# Shaping a minibinder against a GDSL esterase/lipase

Our target was a GDSL esterase/lipase from Vigna mungo, the black gram. The site was a broad, largely hydrophobic surface of strands and helices, with charged and polar side chains scattered around it.

Target sequence: MITLHDNYGARKFLLFKLRSIGCNPYARATYTRDGRGCARQLNDAALLFDRKLESEVERLNENELSSKAKFVVVNSETNTGFTDADTPCCPTVQNFTCVPNGIPCSNRDEVRFYDGIHGTENTNRFTAGIVRQAVRSLLD

We began with this 83-residue minibinder: SKSSVLVFKDGDRVGVVVVLTEDDDDDGDEVVTVRVAEFFRLNGKLILLGSQTFTFRFSDDDDDDEVDDDPFSEDEVERLLSS

Structure prediction before any mutation:
């Protein structure tokens, strides 16, 4: 069941796909039996969520009575360009955030995750480019 | 400035909160801020799986983008889910 909530009378809505939320290092360490591979339960829920999201947004944008609202979907996940998409670049406290004064990996531009849940700066730059284009489309 | 809060969730199990804010800077350029938090609920406990803030400045010649790790607190997400 998908719930949309608008508190401020805005007519421009940005929505994000969840894809691969089970693949971050925190999810892998916490929600798999052996810490190997992605947390399948989380990724299966995310894929179902994403399919429902796409269907609902298509319906909302096609409705003439609600045509004053505009909905744009972001798929910001990328699975290419990394030699390591599994291991956080910094040493972490309990697979979450970086140990203070920890020494990060030497190849952060080739690594997807900086800590247990956050992308590296290079990953975030890719993501920001996708989000900016979605925002530009929403503002047109 | 204008802002919106959008909660998109599948039941009580998984979802995304997005806060989108449109504003102008001192030079009159449009500035859009997007705060996003991804969450999963397991055994009644809310778990944040990602949180980011994107700041975009739109000008004729300037494509400055900023990305910050600005985590929503779990309390902030719960408040937004219940409003």
């Amino acid at each position: 069941m998908i719930t949309l909530h608008d508190n401020y009378g805005a007519r421009k809505f940005l929505l994000f796909k969840l894809r691969s939320i089970g693949c971050n290092p925190y999810a892998r360490a916490t929600y798999t039996r052996d810490g190997r591979g992605c947390a399948r339960q989380l990724n299966d829920a995310a894929l179902l969520f994403d399919r429902k999201l796409e269907s609902e947004v298509e319906r909302l944008n096609e409705n003439e009575l609600s045509s004053k609202a505009k909905f744009v979907v972001v798929n910001s996940e990328t699975n290419t360009g990394f030699t390591d998409a599994d291991t956080p670049c910094c040493p972490t406290v309990q697979n979450f955030t970086c140990v203070p004064n920890g020494i990060p990996c030497s190849n952060r531009d080739e690594v997807r995750f900086y800590d247990g849940i956050h992308g590296t700066e290079n990953t975030n730059r890719f993501t920001a480019g996708i989000v900016r284009q979605a925002v530009r489309s929403l503002l047109d | 400035s204008k802002s919106s809060v959008l909660v998109f969730k599948d039941g009580d199990r998984v979802g995304v909160v997005v806060v989108l804010t449109e504003d102008d800077d001192d030079d009159g350029d449009e500035v859009v801020t997007v705060r996003v938090a991804e969450f999963f609920r397991l055994n009644g406990k809310l778990i944040l799986l990602g949180s980011q803030t994107f700041t975009f400045r739109f000008s004729d010649d300037d494509d400055d983008d900023e990305v910050d790790d600005d985590p929503f607190s779990e309390d902030e997400v719960e408040r937004l889910l219940s409003s």

Nothing here was measured in an experiment; the structures and the binding effects were all computational predictions.

The binder met the site mainly with its strands. Its Leu6 and Phe8 lay against the target's first strands, a series of valines covered target Leu14, Phe16, Leu18 and Phe49, and its Phe54, Phe56 and Phe58 followed the target's last helix. Every mutation was in the binder, and each mutant was compared with the parent, meaning the best design up to that point.

## 1. Val5Pro and Leu6Met

With Val5Pro and Leu6Met, predicted affinity decreased. Leucine had touched target Leu4, Phe13 and Leu15, whereas methionine reached Phe13 and Leu14. Proline gained contact with target Asn7, but it lacks a backbone amide hydrogen and may have disturbed the binder's first strand. Either mutation could have been responsible.

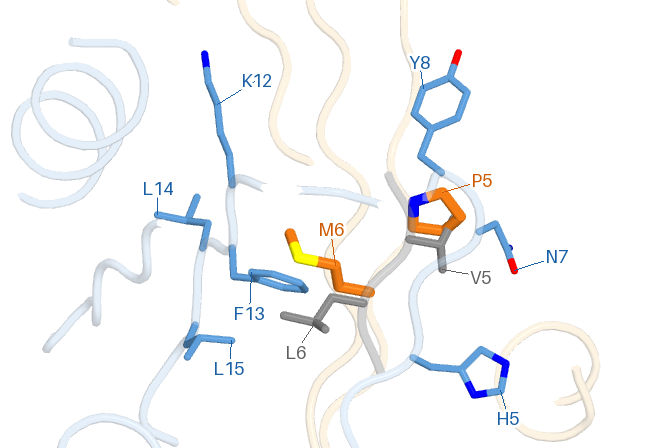
Leu6Met and Val5Pro near target Asn7, Phe13, Leu14 and Leu15, with old side chains gray, new ones orange and target residues blue. Only one of the repeated predictions is pictured each time, with dashes for its possible hydrogen bonds; the description keeps to bonds found in a majority of the models.

## 2. Ile47Arg and Asp64Glu

The mutant carrying Ile47Arg and Asp64Glu ranked higher. Isoleucine had only grazed target Tyr26 and Tyr31; arginine hydrogen-bonded to Tyr26 and rested against both it and target Phe96. Glu64 made a backbone hydrogen bond with target Arg132, where aspartate had no lasting contact. Both additions plausibly helped, and this mutant became the parent.

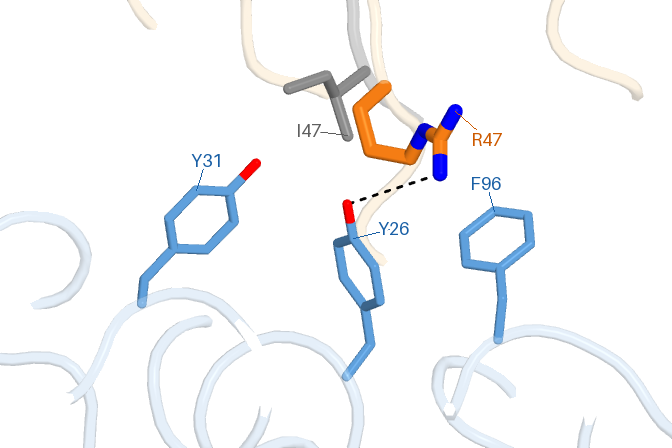
Ile47Arg beside target Tyr26, Tyr31 and Phe96.

## 3. Asp12Asn and Val36Tyr

Asp12Asn with Val36Tyr left predicted affinity about the same. Binder position 12, in a loop, engaged the target in neither form. Tyrosine leaned on target Phe16 just as valine had, so the larger side chain apparently fitted without adding anything. The parent was retained.

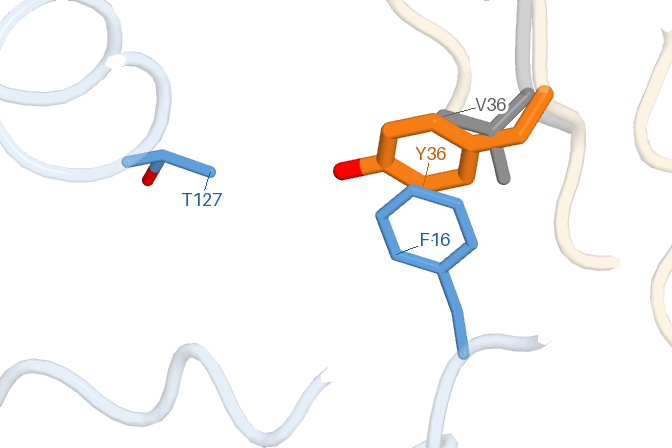
Val36Tyr with target Phe16 and Thr127.

## 4. Leu49Tyr and Ser51Asn

The calculation favored Leu49Tyr with Ser51Asn. Leucine had touched target Ile21 and made a backbone hydrogen bond with Asn24; tyrosine simply lay against Asn24. Asn51 gave up serine's faint contact with target His118. These local changes did not explain the gain, although elsewhere binder Phe40 picked up target Ile21 and Ala45, and binder Asp69 regained His118. Both mutations were carried forward into the new parent.

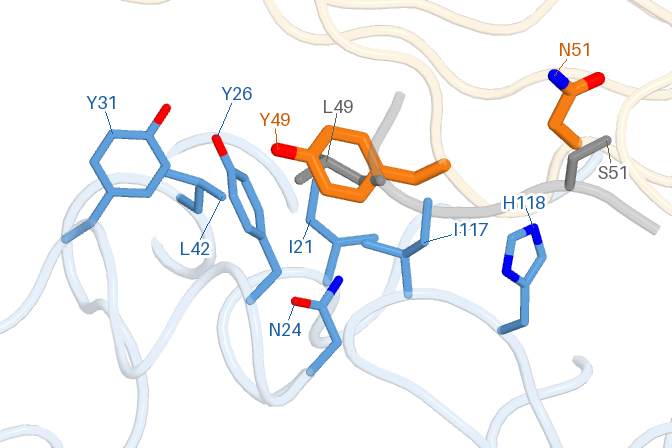
Leu49Tyr and Ser51Asn among target Ile21, Asn24, Tyr26 and His118.

## 5. Phe8Leu and Asp65Glu

Phe8Leu and Asp65Glu gave a poorer predicted binder. Phenylalanine had spanned from target Ile2 to the helix bearing Phe49, Lys52, Leu53 and Glu56. Leucine touched more of the target's strands but kept only Phe49 on that helix. Since Glu65 preserved the salt bridge to target Arg132, losing the ring seemed the likelier cause.

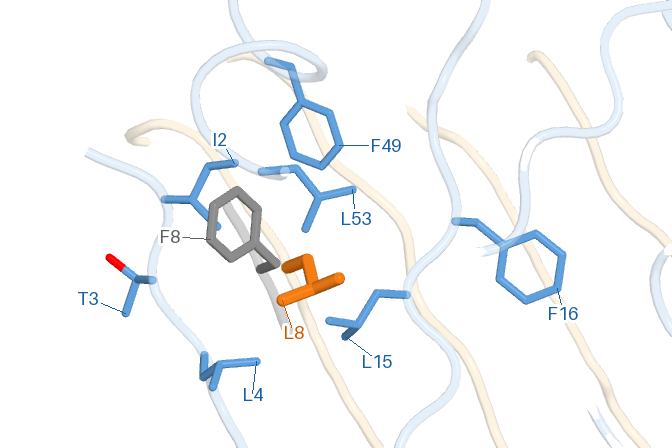
Phe8Leu amid target Ile2, Leu4, Leu15, Phe49 and Leu53.

## 6. Val18Leu and Glu22Asp

Predicted affinity decreased sharply with Val18Leu and Glu22Asp. Leucine met the same target residues as valine, Leu14 and Phe16, while the shorter aspartate lost the salt bridge to target Lys12. Binder Leu6 and Phe8 also shed contacts, so extra bulk at position 18 may have displaced the neighboring strand.

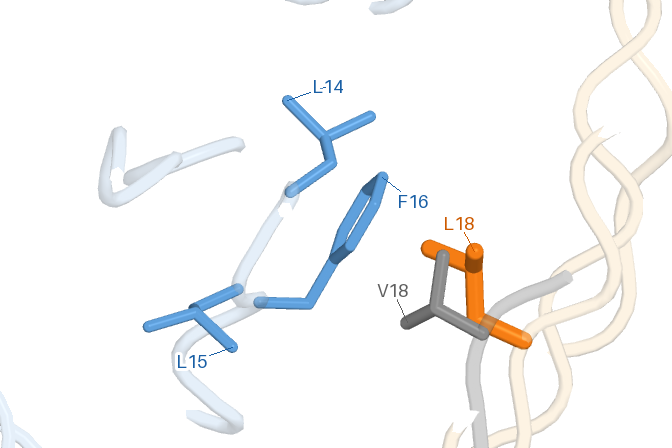
Val18Leu against target Leu14, Leu15 and Phe16.

## 7. Val7Pro and Arg47Lys

Val7Pro with Arg47Lys ranked far lower, and no reliable bound structure emerged. Val7 had shared a backbone hydrogen bond with target Thr3, and Arg47 had bonded to target Tyr26. Proline probably broke the pairing between binder and target strands, though a cost from lysine could not be excluded.

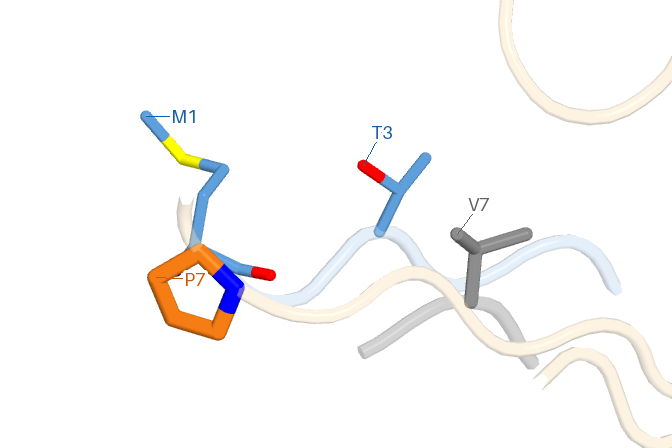
Val7Pro, laid onto the parent's pose, near target Met1 and Thr3.

## 8. Phe8Tyr and Glu22Gln

Phe8Tyr and Glu22Gln ranked level with the parent, which stayed in place. Tyrosine kept most of the ring's contacts and hydrogen-bonded to the backbone of target Lys52 and Leu53. Glutamine traded the salt bridge with target Lys12 for contact with Leu139. Either that bridge was dispensable, or tyrosine made up for it.

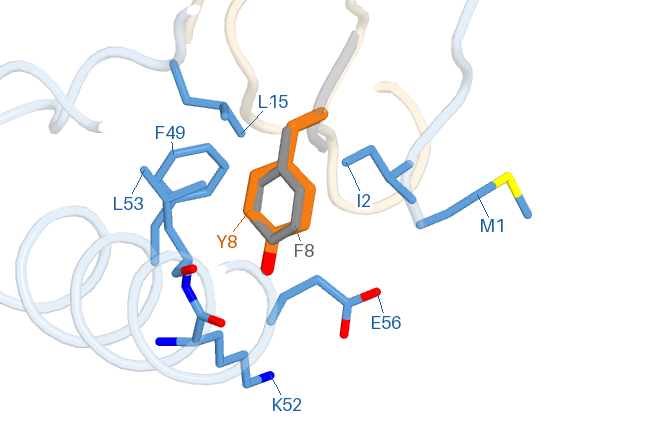
Phe8Tyr with target Ile2, Phe49, Lys52 and Leu53.

## 9. Leu20Arg and Phe54Gly

Leu20Arg with Phe54Gly was strongly disfavored by the calculation, which could not place the binder with confidence. Leucine had covered target Leu14, and phenylalanine had covered target Thr127, Ala128 and Val131. Putting a charge on one hydrophobic patch and stripping the side chain from another could each have been costly.

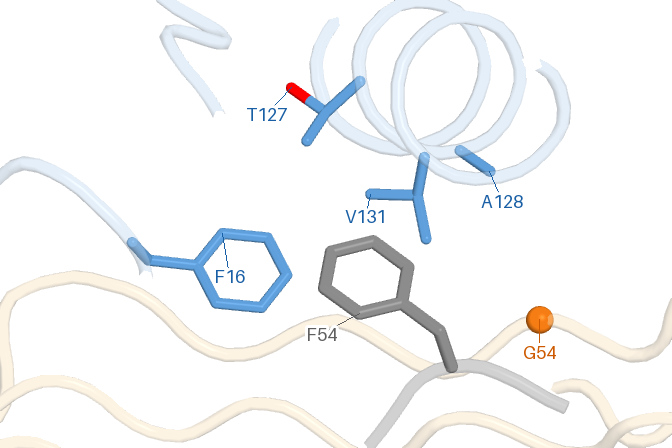
Phe54Gly opposite target Thr127, Ala128 and Val131.

## 10. Phe8Ile and Phe54Leu

Together, Phe8Ile and Phe54Leu were expected to reduce affinity. Isoleucine held target Phe49 and Leu53 and added Leu15, but lost Ile2, Lys52 and Glu56. Leucine kept target Ala128 and Val131 but let go of Thr127. Both replacements were hydrophobic, which suggested that ring size or shape mattered at one position or both.

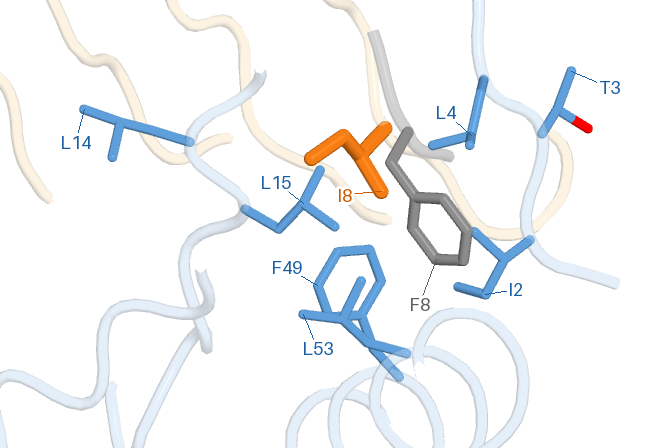
Phe8Ile near target Ile2, Leu15, Phe49 and Leu53.

## 11. Glu30Arg and Tyr49Phe

The Glu30Arg and Tyr49Phe mutant ranked lower. The new phenylalanine actually touched more than tyrosine had, reaching target Ile21, Tyr26, Ala27, Tyr31 and Leu42. Arginine, however, replaced a glutamate that had skimmed target Leu139 and brought a positive charge near target Lys12. Repulsion may have outweighed the added packing.

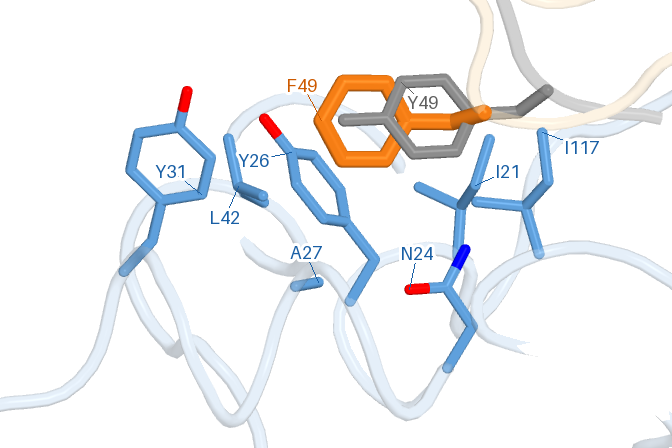
Tyr49Phe among target Ile21, Asn24, Tyr26, Tyr31 and Leu42.

## 12. Ser3Val and Val36Phe

Ser3Val plus Val36Phe was disfavored. Valine added a backbone hydrogen bond to target Asn7 that serine had lacked, and phenylalanine kept the existing contact with target Phe16. Neither change explained the decline, especially as tyrosine had been tolerated at position 36. Elsewhere, binder Asp69 and Asp70 parted from target His118, which may have contributed.

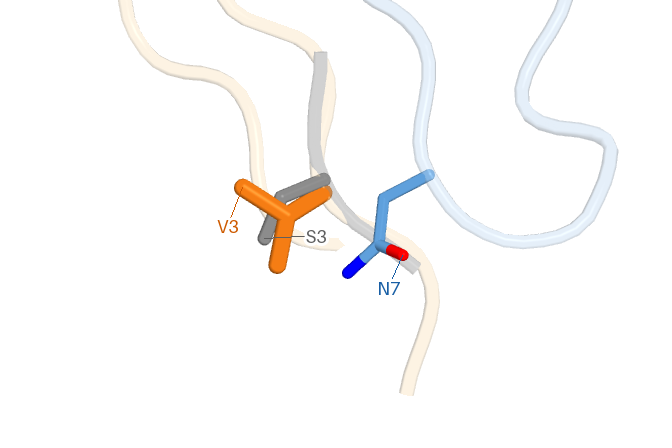
Ser3Val next to target Asn7.

## 13. Gly15Gln and Phe54Asp

Gly15Gln and Phe54Asp produced a far poorer predicted binder, with no trustworthy model of the complex. Aspartate would have put a charge where the ring had covered target Ala128 and Val131. Glycine had made only glancing contact with target Leu18 and Phe49, and glutamine may not have fitted in its place.

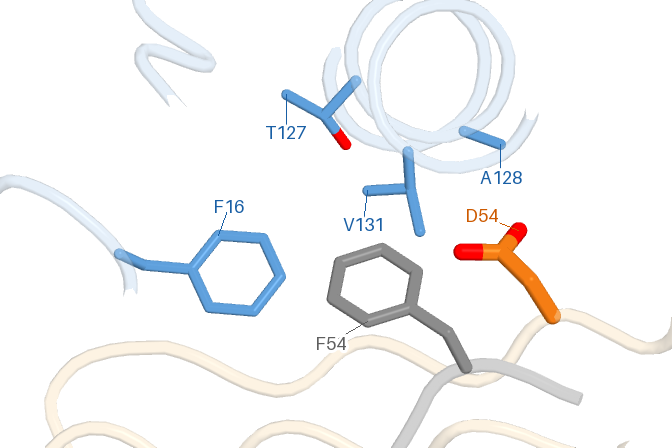
Phe54Asp with target Phe16, Thr127, Ala128 and Val131.

## 14. Leu42Asn and Phe56Trp

Leu42Asn with Phe56Trp was expected to reduce affinity greatly. The binder's leucine had nestled against target Tyr31, Gln41 and Leu42, while polar asparagine scarcely reached Tyr31. Tryptophan stayed on target Val131, Arg132 and Val135 but lost Ala128. Lost hydrophobic packing and an oversized ring were both plausible causes.

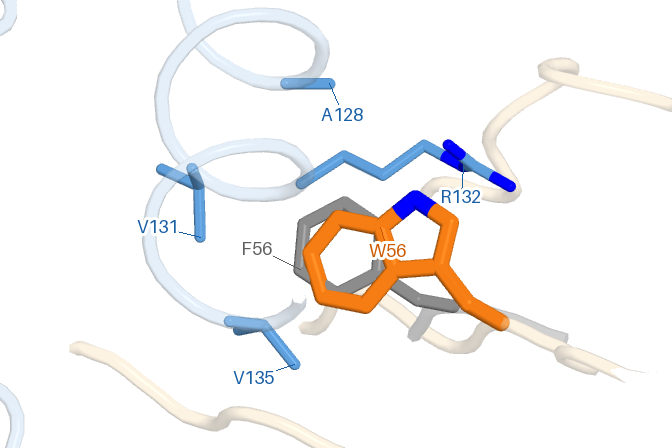
Phe56Trp along target Ala128, Val131, Arg132 and Val135.

## 15. Lys9Leu and Phe58Trp

For Lys9Leu and Phe58Trp, predicted affinity decreased. Tryptophan retained phenylalanine's partners, target Arg132, Val135 and Arg136. The clearer change came at binder position 9, where the backbone hydrogen bond to target Met1 disappeared. Leucine can form that same bond, so the end of the strand had perhaps shifted.

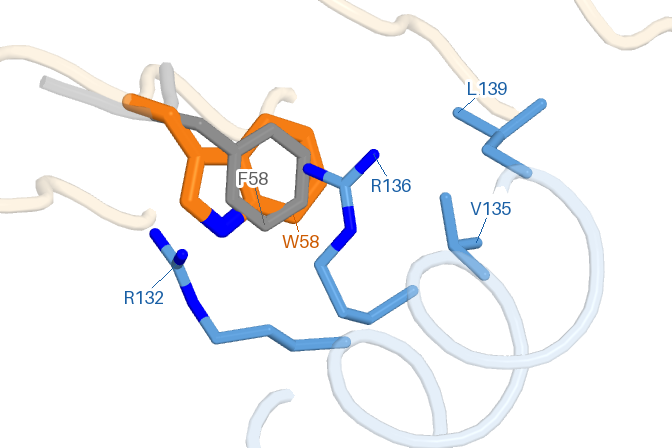
Phe58Trp beside target Arg132, Val135, Arg136 and Leu139.

## 16. Glu30Arg and Leu42Phe

The calculation disfavored Glu30Arg with Leu42Phe. Phenylalanine kept target Tyr31 and Leu42 but lost Gln41, and arginine again sat close to target Lys12. Seeing the same decline with a different companion mutation strengthened the case for charge repulsion, without isolating it.

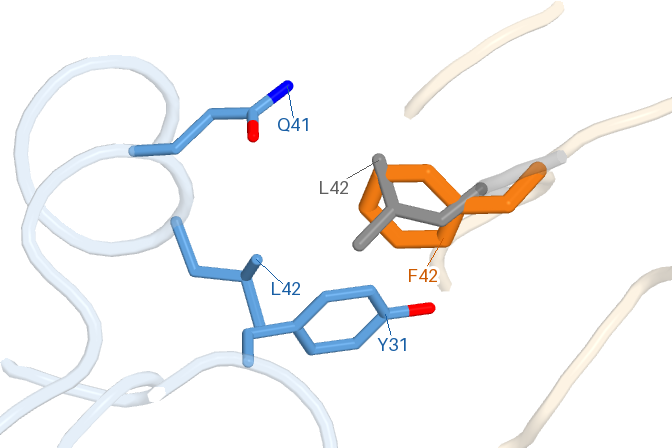
Leu42Phe facing target Tyr31, Gln41 and Leu42.

## 17. Lys2Arg and Phe40Trp

Lys2Arg and Phe40Trp made no appreciable difference to the ranking and were not kept. Arginine only brushed target Tyr8 and Ala10, where lysine had no stable partner. Tryptophan held target Ile21 and Leu42 and exchanged Ala45 for Tyr26 and Tyr31, so this region appeared to have room for a larger ring.

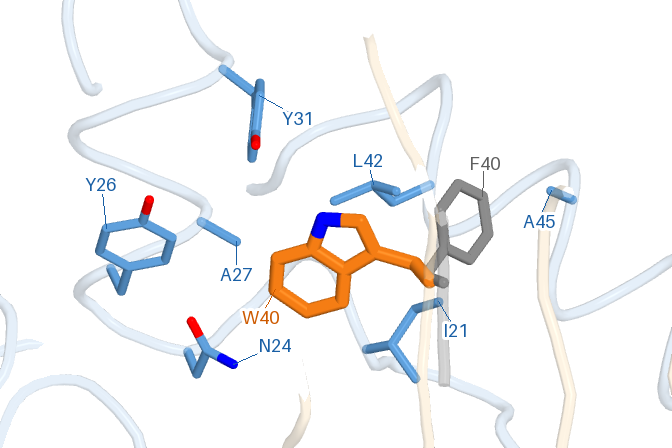
Phe40Trp amid target Ile21, Tyr26, Tyr31, Leu42 and Ala45.

## 18. Ser3Trp and Gly15Ile

The mutant with Ser3Trp and Gly15Ile ranked much lower, and its placement on the target was uncertain. Serine had made no consistent target contact, and glycine very little. This was another severe decline involving Gly15, hinting that there was little space there, although the bulky tryptophan could also have interfered.

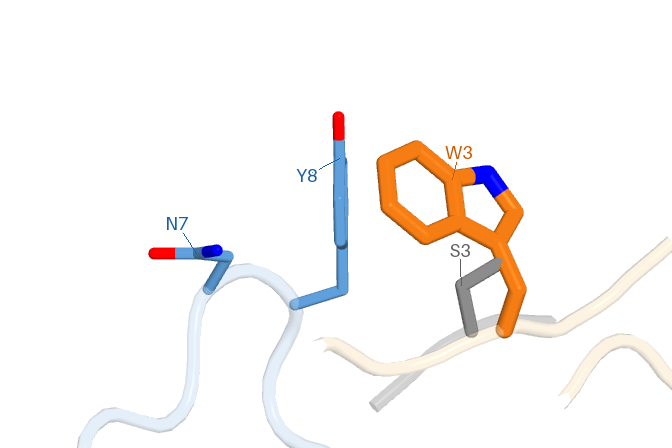
Ser3Trp near target Asn7 and Tyr8.

## 19. Leu20Ala and Glu38Gln

Predicted affinity was essentially unchanged by Leu20Ala and Glu38Gln, so the parent stood. Alanine gave up leucine's contact with target Leu14. Glutamine stayed against target Leu18 and added a hydrogen bond to the backbone of Lys17. The effects may have cancelled, or both may have been small.

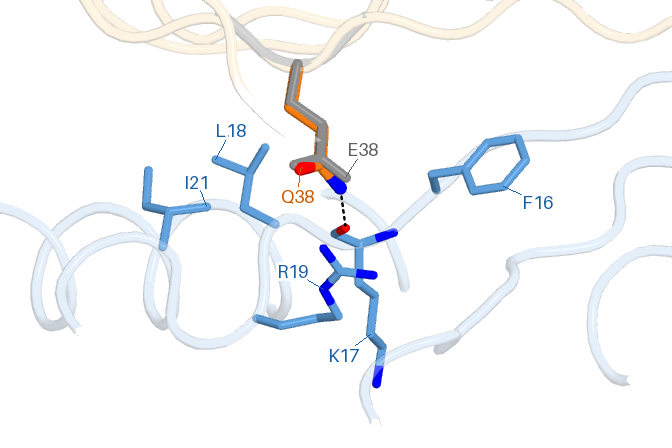
Glu38Gln alongside target Lys17 and Leu18.

## The final design and what the target asked of it

The best design was mutant 4, which carried Ile47Arg, Leu49Tyr, Ser51Asn and Asp64Glu. It ranked far higher than the starting design, and its interface was predicted with confidence.

Final sequence: SKSSVLVFKDGDRVGVVVVLTEDDDDDGDEVVTVRVAEFFRLNGKLRLYGNQTFTFRFSDDDDEDEVDDDPFSEDEVERLLSS

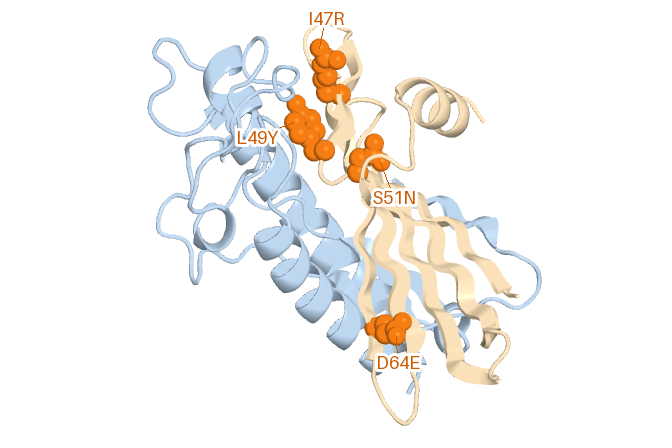
The whole final complex, with the target pale blue, the binder pale orange and the side chains that differ from the start as orange spheres.

So what did this target want? Mutations came in pairs, so lessons about single positions remained inferences. The predictions favored an intact first strand, with binder Val5, Val7 and Lys9 pairing through their backbones with target His5, Thr3 and Met1. They also favored an aromatic ring, phenylalanine or tyrosine, at binder position 8, compact valines over target Leu14 and Phe16, and phenylalanines at binder positions 54, 56 and 58 along the last helix.

Around target Ile21, Tyr26 and Tyr31, the preferred binder offered an aromatic residue at 40, leucine at 42, a hydrogen-bonding arginine at 47 and tyrosine at 49. Acidic residues at binder positions 64 and 65 lay near target Arg132. Binder positions 2, 12 and 38 accepted conservative changes.

The predictions disfavored mutants with proline in the first strand, a larger residue in place of Gly15, a positive charge at position 30 near target Lys12, a small polar residue at 42, or no ring at 8 or 54. Overall, they favored preserving the close-fitting hydrophobic center and seeking gains around its edges.